The binder covers a mostly helical surface of guanosine-3',5'-bis(diphosphate) 3'-pyrophosphohydrolase from Youngiibacter, where nonpolar side chains lie among charged ones and short loops. The binder itself is a minibinder of 66 residues in three helices. Every structure and outcome here is computed, and nothing has been measured in a laboratory.

Target sequence: MIVEIGKLRTLPELERAITLAAICHVGQVDLMGTPYILHPLRVMGGVATYDEKVAAALHDLVEDTDITLQDLKDLGFKEEIVSAVDALTKRDEEKYMDYVKRATEDPIAIRVKLSDLIDNLGKTEELPDDEVKDKRRKKYTKALKFVEDAISRSGK

Starting binder: REEIVSREDYEEYLEEFREVLEELAKKRNLSEEGRKFFIEAVENLAKNFSPEDLEEFRELLQNAFQ

Structure prediction before any mutation:
């Protein structure tokens, strides 16, 4: 682990993020059985800036793996990236829409969350037509509307 | 057809994937150690992907490093 940290720190930040994600998402799959790593990479494709791409690559690591925010700091990710990942990590006691609101309060996280919701909605439509799909569609559609409204208010 | 992919065909997909990774790492001016580490981590993740997933992964990686 410590040797791995030293090797990761030698990589430029984007390559570091992608390499870390590749290590941590090994063997993880989505609801359709597709390799999970494809999700953060698609989210990266939906954002514009270098920092947004770095945060997108990392955005589920703290939520879905054993990686902590402190691990990201120790790996040399800059403060803005760590803060964005924190904003993108739902907490156990947090209601979903409170989490979504918190994500919109970070200038990097808001863009990543928008792309994340678009990808999640697209993947949701691939699920069998049942109550699980309907609940996921409603949840993500509500969140997407909220994030889009937040962007319109701030970026106009 | 019913056989998803022969062993020989799959090895060809992996070889092409490796070549993309090596070229990408060179264009990004990674150190020799960094390049090896990056390629090893990404290949280890992808070694059991279906050909379809591997192709999407390759495309996404190329786009991510544009």
């Amino acid at each position: 682990m410590i040797v791995e940290i030293g090797k990761l720190r030698t990589l430029p930040e984007l390559e570091r993020a992608i390499t870390l994600a590749a290590i941590c998402h090994v063997g993880q799959v989505d609801l359709m059985g597709t390799p999970y790593i494809l999700h953060p990479l698609r989210v990266m494709g939906g954002v514009a800036t270098y920092d947004e791409k770095v945060a997108a690559a990392l955005h589920d690591l703290v939520e879905d793996t054993d990686i902590t925010l402190q691990d990201l700091k120790d790996l040399g990710f800059k403060e803005e990236i760590v803060s964005a990942v924190d904003a993108l990590t739902k907490r156990d006691e947090e209601k979903y829409m409170d989490y979504v609101k918190r994500a919109t309060e970070d200038p990097i996280a808001i863009r990543v969350k928008l792309s994340d919701l678009i990808d999640n909605l697209g993947k949701t439509e691939e699920l069998p037509d049942d109550e699980v799909k309907d609940k996921r569609r409603k949840k993500y559609t509500k969140a997407l509307k909220f994030v889009e409204d937040a962007i319109s208010r701030s970026g106009k | 057809r019913e056989e998803i992919v022969s062993r020989e065909d799959y090895e060809e997909y992996l070889e092409e994937f490796r070549e993309v990774l090596e070229e990408l790492a060179k264009k990004r001016n990674l150190s020799e150690e960094g390049r090896k580490f990056f390629i090893e981590a990404v290949e280890n993740l992808a070694k059991n992907f279906s050909p379809e997933d591997l192709e999407e992964f390759r495309e996404l990686l190329q786009n991510a490093f544009q």

Each design mutates the working design, meaning the best so far, which at first is the starting binder. Mutations always belong to the binder, and target residues are marked as such.

Is F37Q+L61A bad news for predicted binding? F37 in helix 2 rests on target K7, L8, T19 and I23, and L61 in helix 3 on target L41.

Result: Yes, very bad news. Q37 keeps only target K7 and L8, and A61 has no lasting contact. Lost nonpolar packing probably explains the drop, though either mutation could dominate.

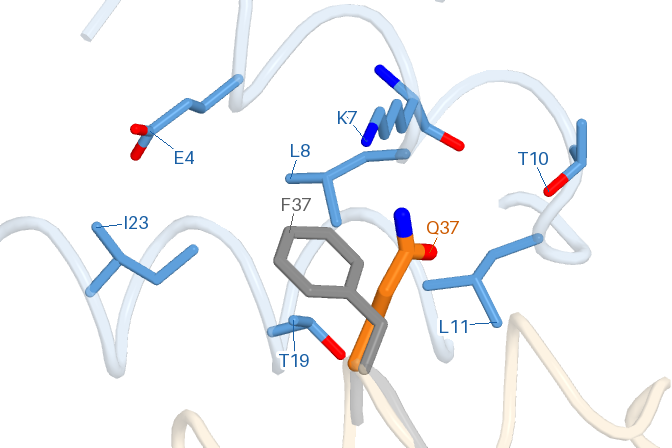
F37Q near target K7, L8, T19 and I23, with the old side chain gray, the new one orange and target residues blue. Only one of the repeated predictions is pictured each time, with dashes for its possible hydrogen bonds; only those that persist from model to model count as bonds in the text.

How does E56Y+F57V affect modelled binding? In helix 3, E56 touches target L38 and forms a salt bridge with target R42, while F57 covers target I37, L38 and L41.

Result: It is impaired. Y56 touches the same partners without pairing charges, V57 only grazes its patch, and binder A64 leaves target M44. Both charge and bulk may matter here.

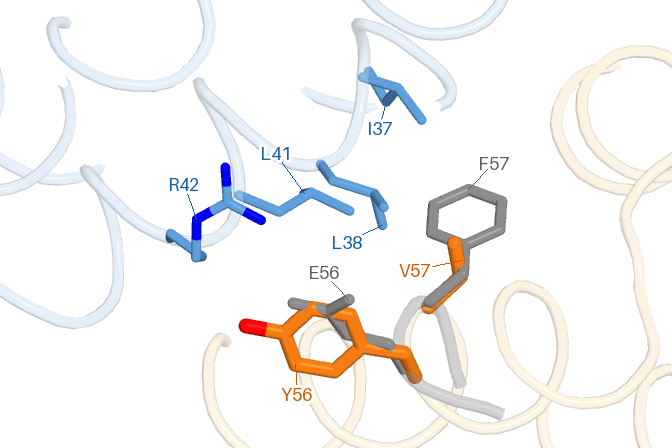
E56Y and F57V beside target I37, L38, L41 and R42.

Does F57Y+F65V favour or disfavour predicted binding? F57 lies on target I37, L38 and L41, and F65, late in helix 3, on target L14, E15 and I18.

Result: It disfavours it. Y57 keeps its partners, but V65 merely brushes target L14 and I18. Losing the ring at 65 seems the likelier cost, although binder F38 now reaches target E15 and I18.

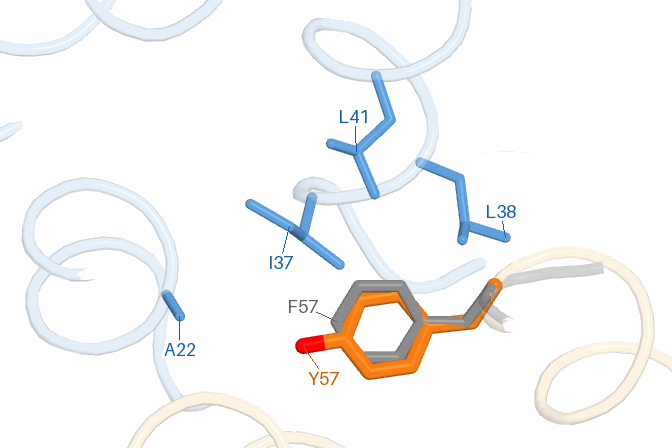
F57Y among target A22, I37, L38 and L41.

May I ask whether A41Y+L61A is bad news for computed binding? A41 in helix 2 meets target I23, and L61 meets target L41.

Result: Yes, by a wide margin. The binder cannot be placed reliably, so contacts offer no explanation. L61A also appears in an earlier large loss, so the tyrosine cannot be singled out.

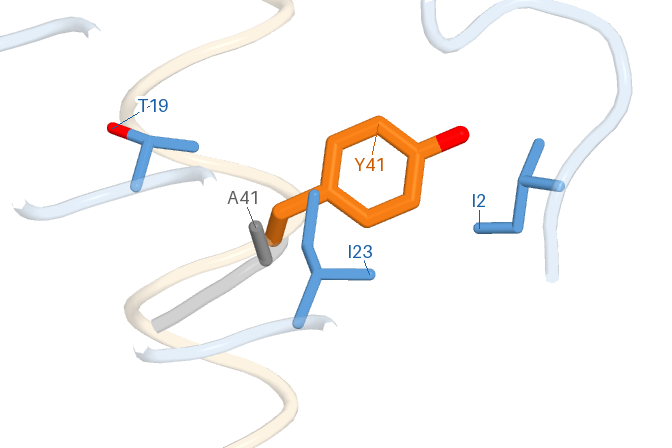
A41Y near target I2, T19 and I23.

What is the predicted binding outcome of E52K+A64V? Both sit in helix 3, where E52 has no regular partner and A64 touches target M44.

Result: Improved, and this becomes the working design. K52 stays clear of the target, while V64 still meets target M44. Valine may fit more snugly against the methionine, but an indirect benefit from the charge reversal is also possible.

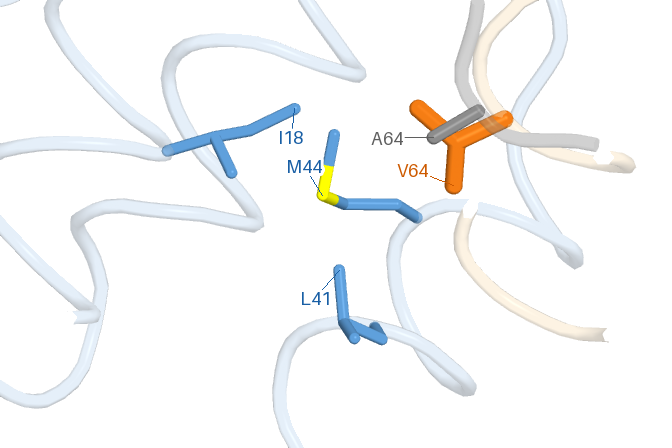
A64V beside target I18, L41 and M44.

Does L30V+A41M+D53E help or hinder modelled binding? Loop residue L30 nestles against target L11, P12 and E15, A41 touches target I23, and D53 in helix 3 touches target P35.

Result: It hinders it greatly. V30 loses target L11, M41 adds target T19, and E53 keeps target P35. Binder F37 also leaves target I23, and binder E56 leaves target L38, suggesting that packing loosens across the site.

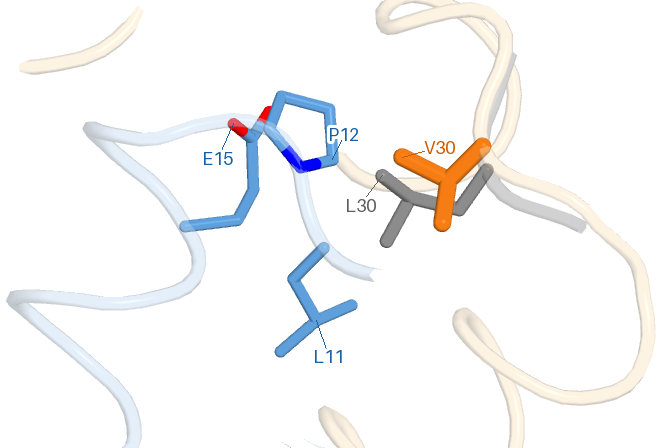
L30V against target L11, P12 and E15.

Is F38W+F49Y+F65P bad news for expected binding? F38 in helix 2 skims target I18 and T19, loop residue F49 covers target P35 and I37, and F65 covers target L14, E15 and I18.

Result: Yes, very bad, and no dependable complex emerges. Proline is a plausible culprit, since it removes the aromatic ring and a helical backbone hydrogen bond, but its effect is not isolated.

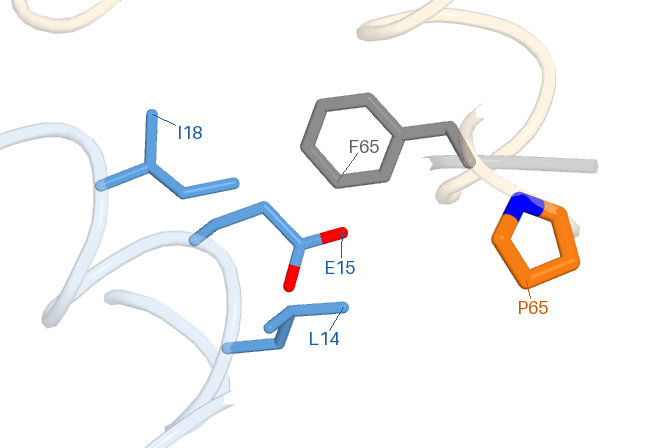
F65P, laid onto the earlier design's pose, near target L14, E15 and I18.

How would you characterise predicted binding after L45V+F57I+L60F? L45 in helix 2 contacts target A22, V26 and I37. In helix 3, F57 contacts target I37, L38 and L41, and L60 contacts target L38, L41 and R42.

Result: Severely impaired, with the binder's position uncertain. All the replacements are nonpolar, which suggests that this patch needs matching shape as well as greasiness.

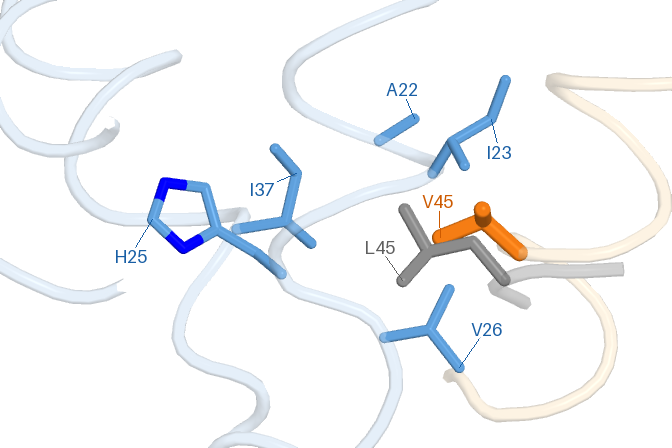
L45V near target A22, V26 and I37.

Does D53M+F65N favour computed binding or disfavour it? D53 leans on target P35, and F65 on target L14, E15 and I18.

Result: It strongly disfavours it. M53 adds target L38, but N65 disengages, binder V64 loses target M44, and binder F37 loses target I23. A small polar residue probably cannot anchor the helix end as phenylalanine does.

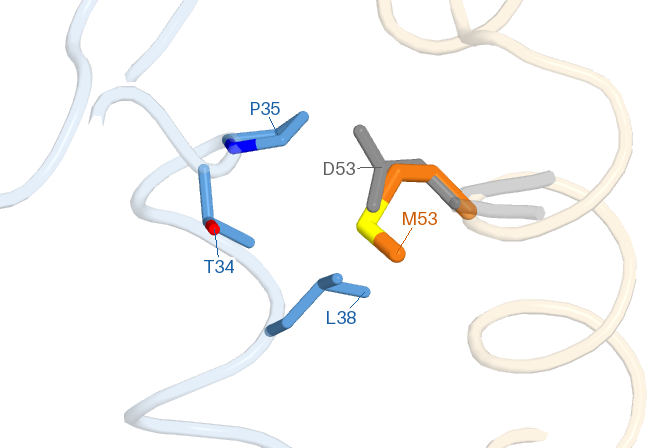
D53M beside target T34, P35 and L38.

Would F38R+E56D+L61F be bad news for predicted binding? F38 grazes target I18 and T19, E56 touches target L38 and pairs with target R42, and L61 rests on target L41.

Result: Yes, the design fares far worse and yields no trustworthy arrangement. A charge near nonpolar surface, a shorter acid or crowding at 61 could each contribute.

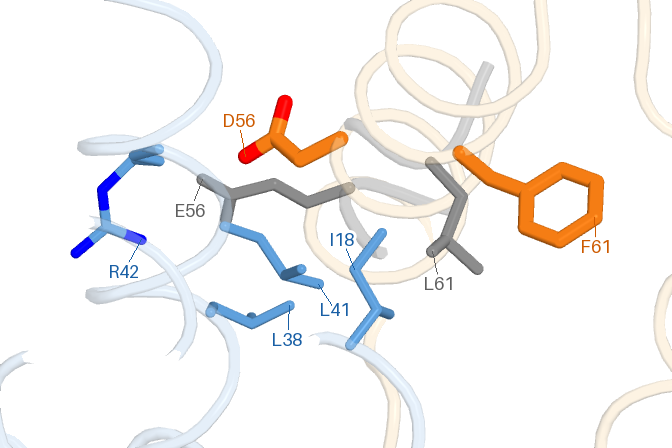
L61F and E56D near target I18, L38, L41 and R42.

What happens to modelled binding with F49I+F57Y+L60D? F49 covers target P35 and I37, F57 covers target I37, L38 and L41, and L60 spans target L38, L41 and R42.

Result: It is impaired. Y57 again holds its partners, but I49 keeps only target P35 and D60 only target L41, with no salt bridge to target R42. Reduced nonpolar coverage is the likely cost.

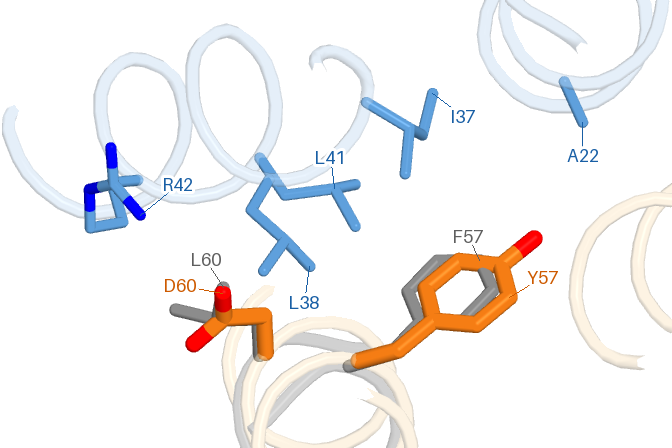
F57Y and L60D beside target I37, L38, L41 and R42.

Does A41K+V42H+E55I work for or against predicted binding? In helix 2, A41 touches target I23 and V42 just reaches target A22. E55 in helix 3 has no consistent contact.

Result: For it, and these mutations join E52K+A64V in the working design. K41 lies along target T19 and I23 and forms a salt bridge with target E4. H42 settles on target I18, T19 and A22, while I55 stays off the target. The added helix 2 contacts probably explain the gain, though no mutation is tested alone.

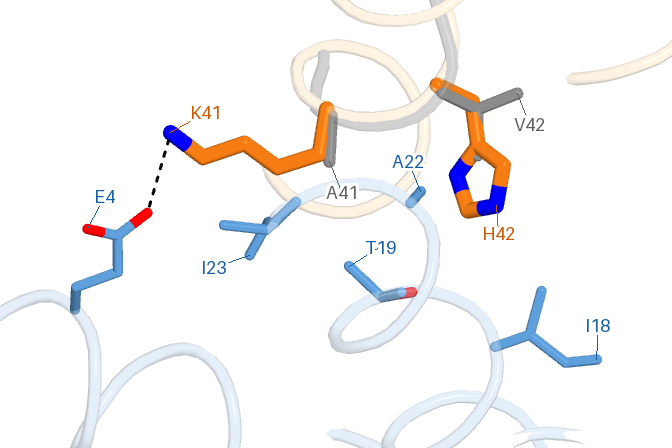
A41K and V42H with target E4, I18, T19, A22 and I23.

Is G34Q+L45V+F49M bad news for computed binding? G34 in helix 2 hardly meets target T10 and L11, L45 contacts target A22, V26 and I37, and F49 contacts target P35 and I37.

Result: No, neither good nor bad, so the working design stands. Q34 hydrogen-bonds to the backbone of target T10 and touches target L11. V45 keeps only target A22, M49 keeps only target P35, and binder F37 trades target T19 and I23 for L11. Gains and losses may roughly cancel.

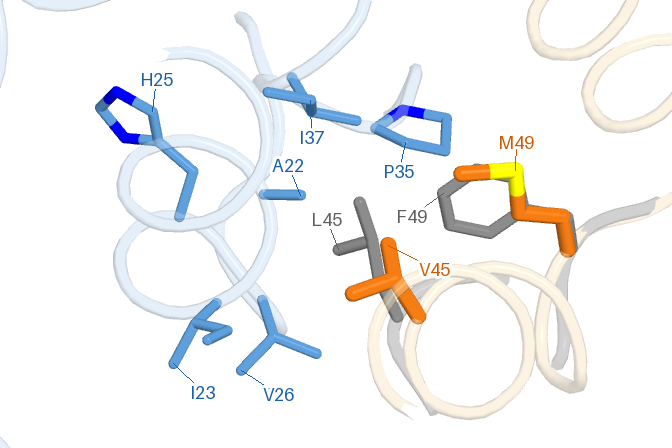
L45V and F49M near target A22, V26, P35 and I37.

How does predicted binding fare with E56F+V64L? E56 touches target L38 and pairs its charge with target R42, and V64 sits against target M44.

Result: It is badly impaired, and the complex cannot be modelled with confidence. Phenylalanine cannot form the salt bridge, and leucine may be too long where alanine and valine fit.

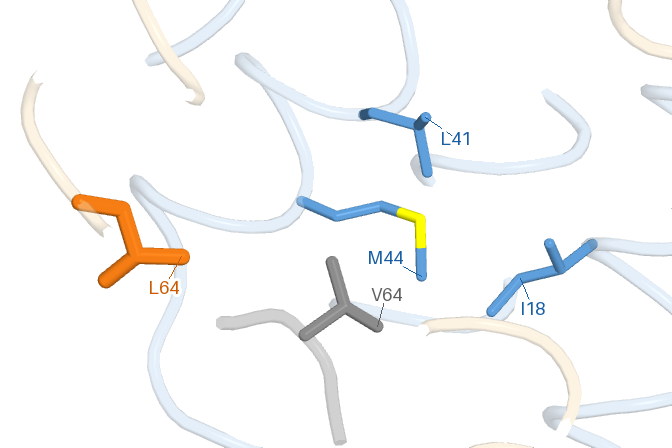
V64L, laid onto the earlier design's pose, near target I18, L41 and M44.

Does L30Y+F37Y+N44F favour or disfavour modelled binding? L30 contacts target L11, P12 and E15, F37 now spans target E4, K7, L8, T19 and I23, and N44 in helix 2 brushes target V26.

Result: It disfavours it heavily. Y30 loses target P12 but hydrogen-bonds to target E15, Y37 keeps its partners and hydrogen-bonds to target E4, and F44 rests on target V26. These contacts do not explain so large a loss.

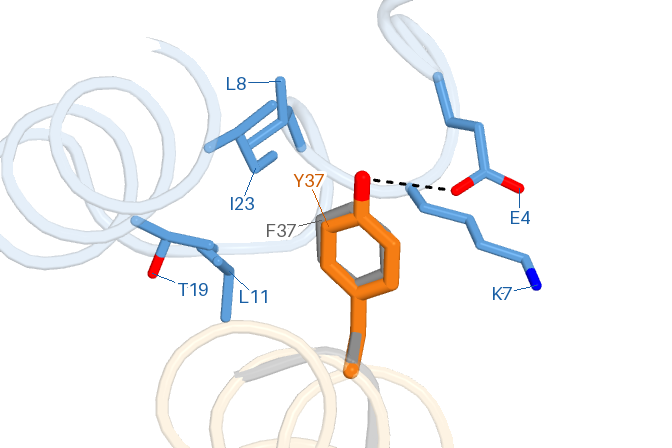
F37Y among target E4, K7, L8, T19 and I23.

May I ask if R28Y+D53V+L60E is bad news for expected binding? R28 in helix 1 forms a salt bridge with target E15, D53 touches target P35, and L60 covers target L38, L41 and R42.

Result: Yes, very bad news, with no reliable placement of the binder. Removing a charge pair while putting an acid against the target's leucines may account for it.

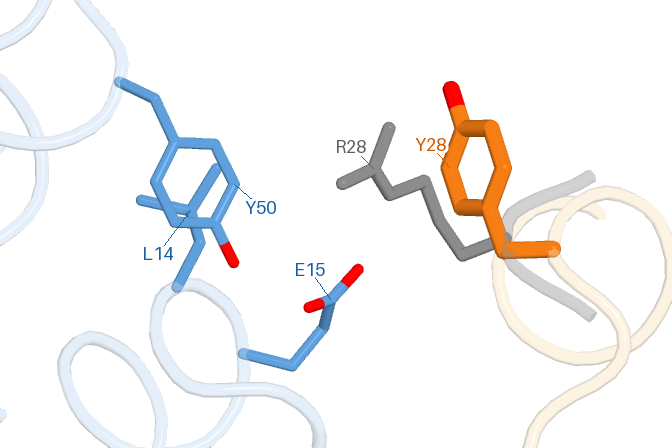
R28Y, laid onto the earlier design's pose, near target L14, E15 and Y50.

What is the computed binding outcome of K41E+F49W? K41 pairs with target E4 and lies on target T19 and I23, and F49 covers target P35 and I37.

Result: Impaired. E41 and W49 keep their packing partners, but the salt bridge disappears and nearby contacts shift, with binder F37 losing target E4 and I23. Placing an acid near target E4 is the likelier cause, although tryptophan may contribute.

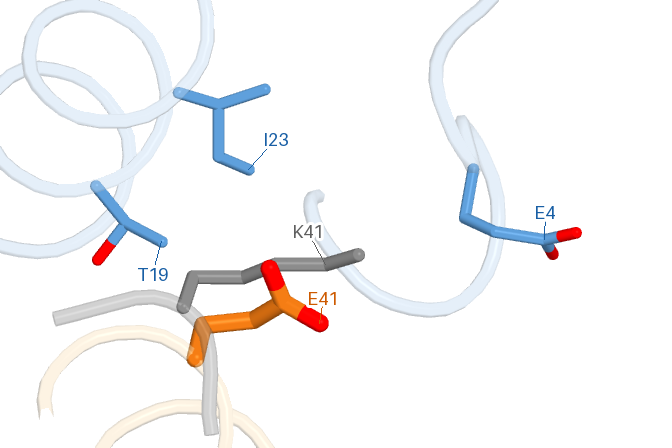
K41E beside target E4, T19 and I23.

Does L30R+L61I help or hinder predicted binding? L30 sits against target L11, P12 and E15, and L61 against target L41.

Result: It hinders it severely. R30 finds no stable partner, even with target E15 nearby. I61 only grazes target I18, and binder F57 loses target I37. Leucine's shape seems to suit both places, though the two effects cannot be separated.

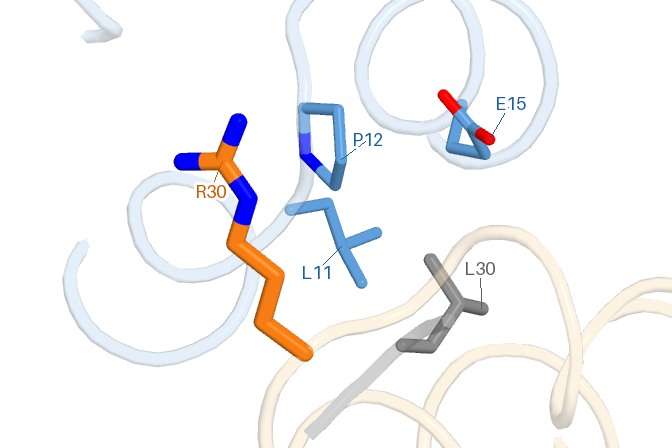
L30R near target L11, P12 and E15.

The best design overall carries A41K+V42H+E52K+E55I+A64V. It is predicted to bind better than the starting binder, and its interface is modelled with confidence.

Final binder: REEIVSREDYEEYLEEFREVLEELAKKRNLSEEGRKFFIEKHENLAKNFSPKDLIEFRELLQNVFQ

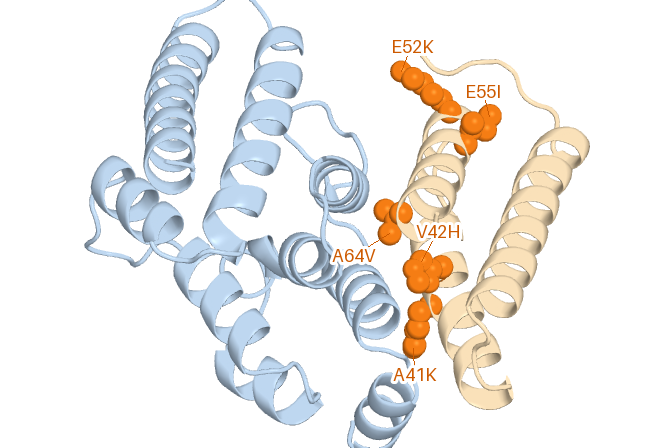
The whole final complex, with the target pale blue, the binder pale orange and side chains that differ from the start as orange spheres.

What does this target want from a binder? The predictions favour a broad nonpolar face. Binder L45, F49, F57, L60 and L61 cover the patch around target P35, I37, L38 and L41. Binder L30 fits target L11 and P12, binder F37 spans target L8 and I23, and binder F65 lays its ring on target L14 and I18. A compact valine at 64 suits target M44, and histidine at 42 adds coverage around target A22. Complementary charges complete the interface: binder R28 with target E15, binder K41 with target E4, and binder E56 with target R42.

The predictions argue against breaking those charge pairs, replacing the leucines at 30, 60 and 61, or giving up the rings at 37, 57 and 65. Positions 45 and 49 show some tolerance, at least alongside G34Q, and extra hydrogen bonds do not guarantee a gain. Because every design combines mutations, each preference for a single position remains an inference.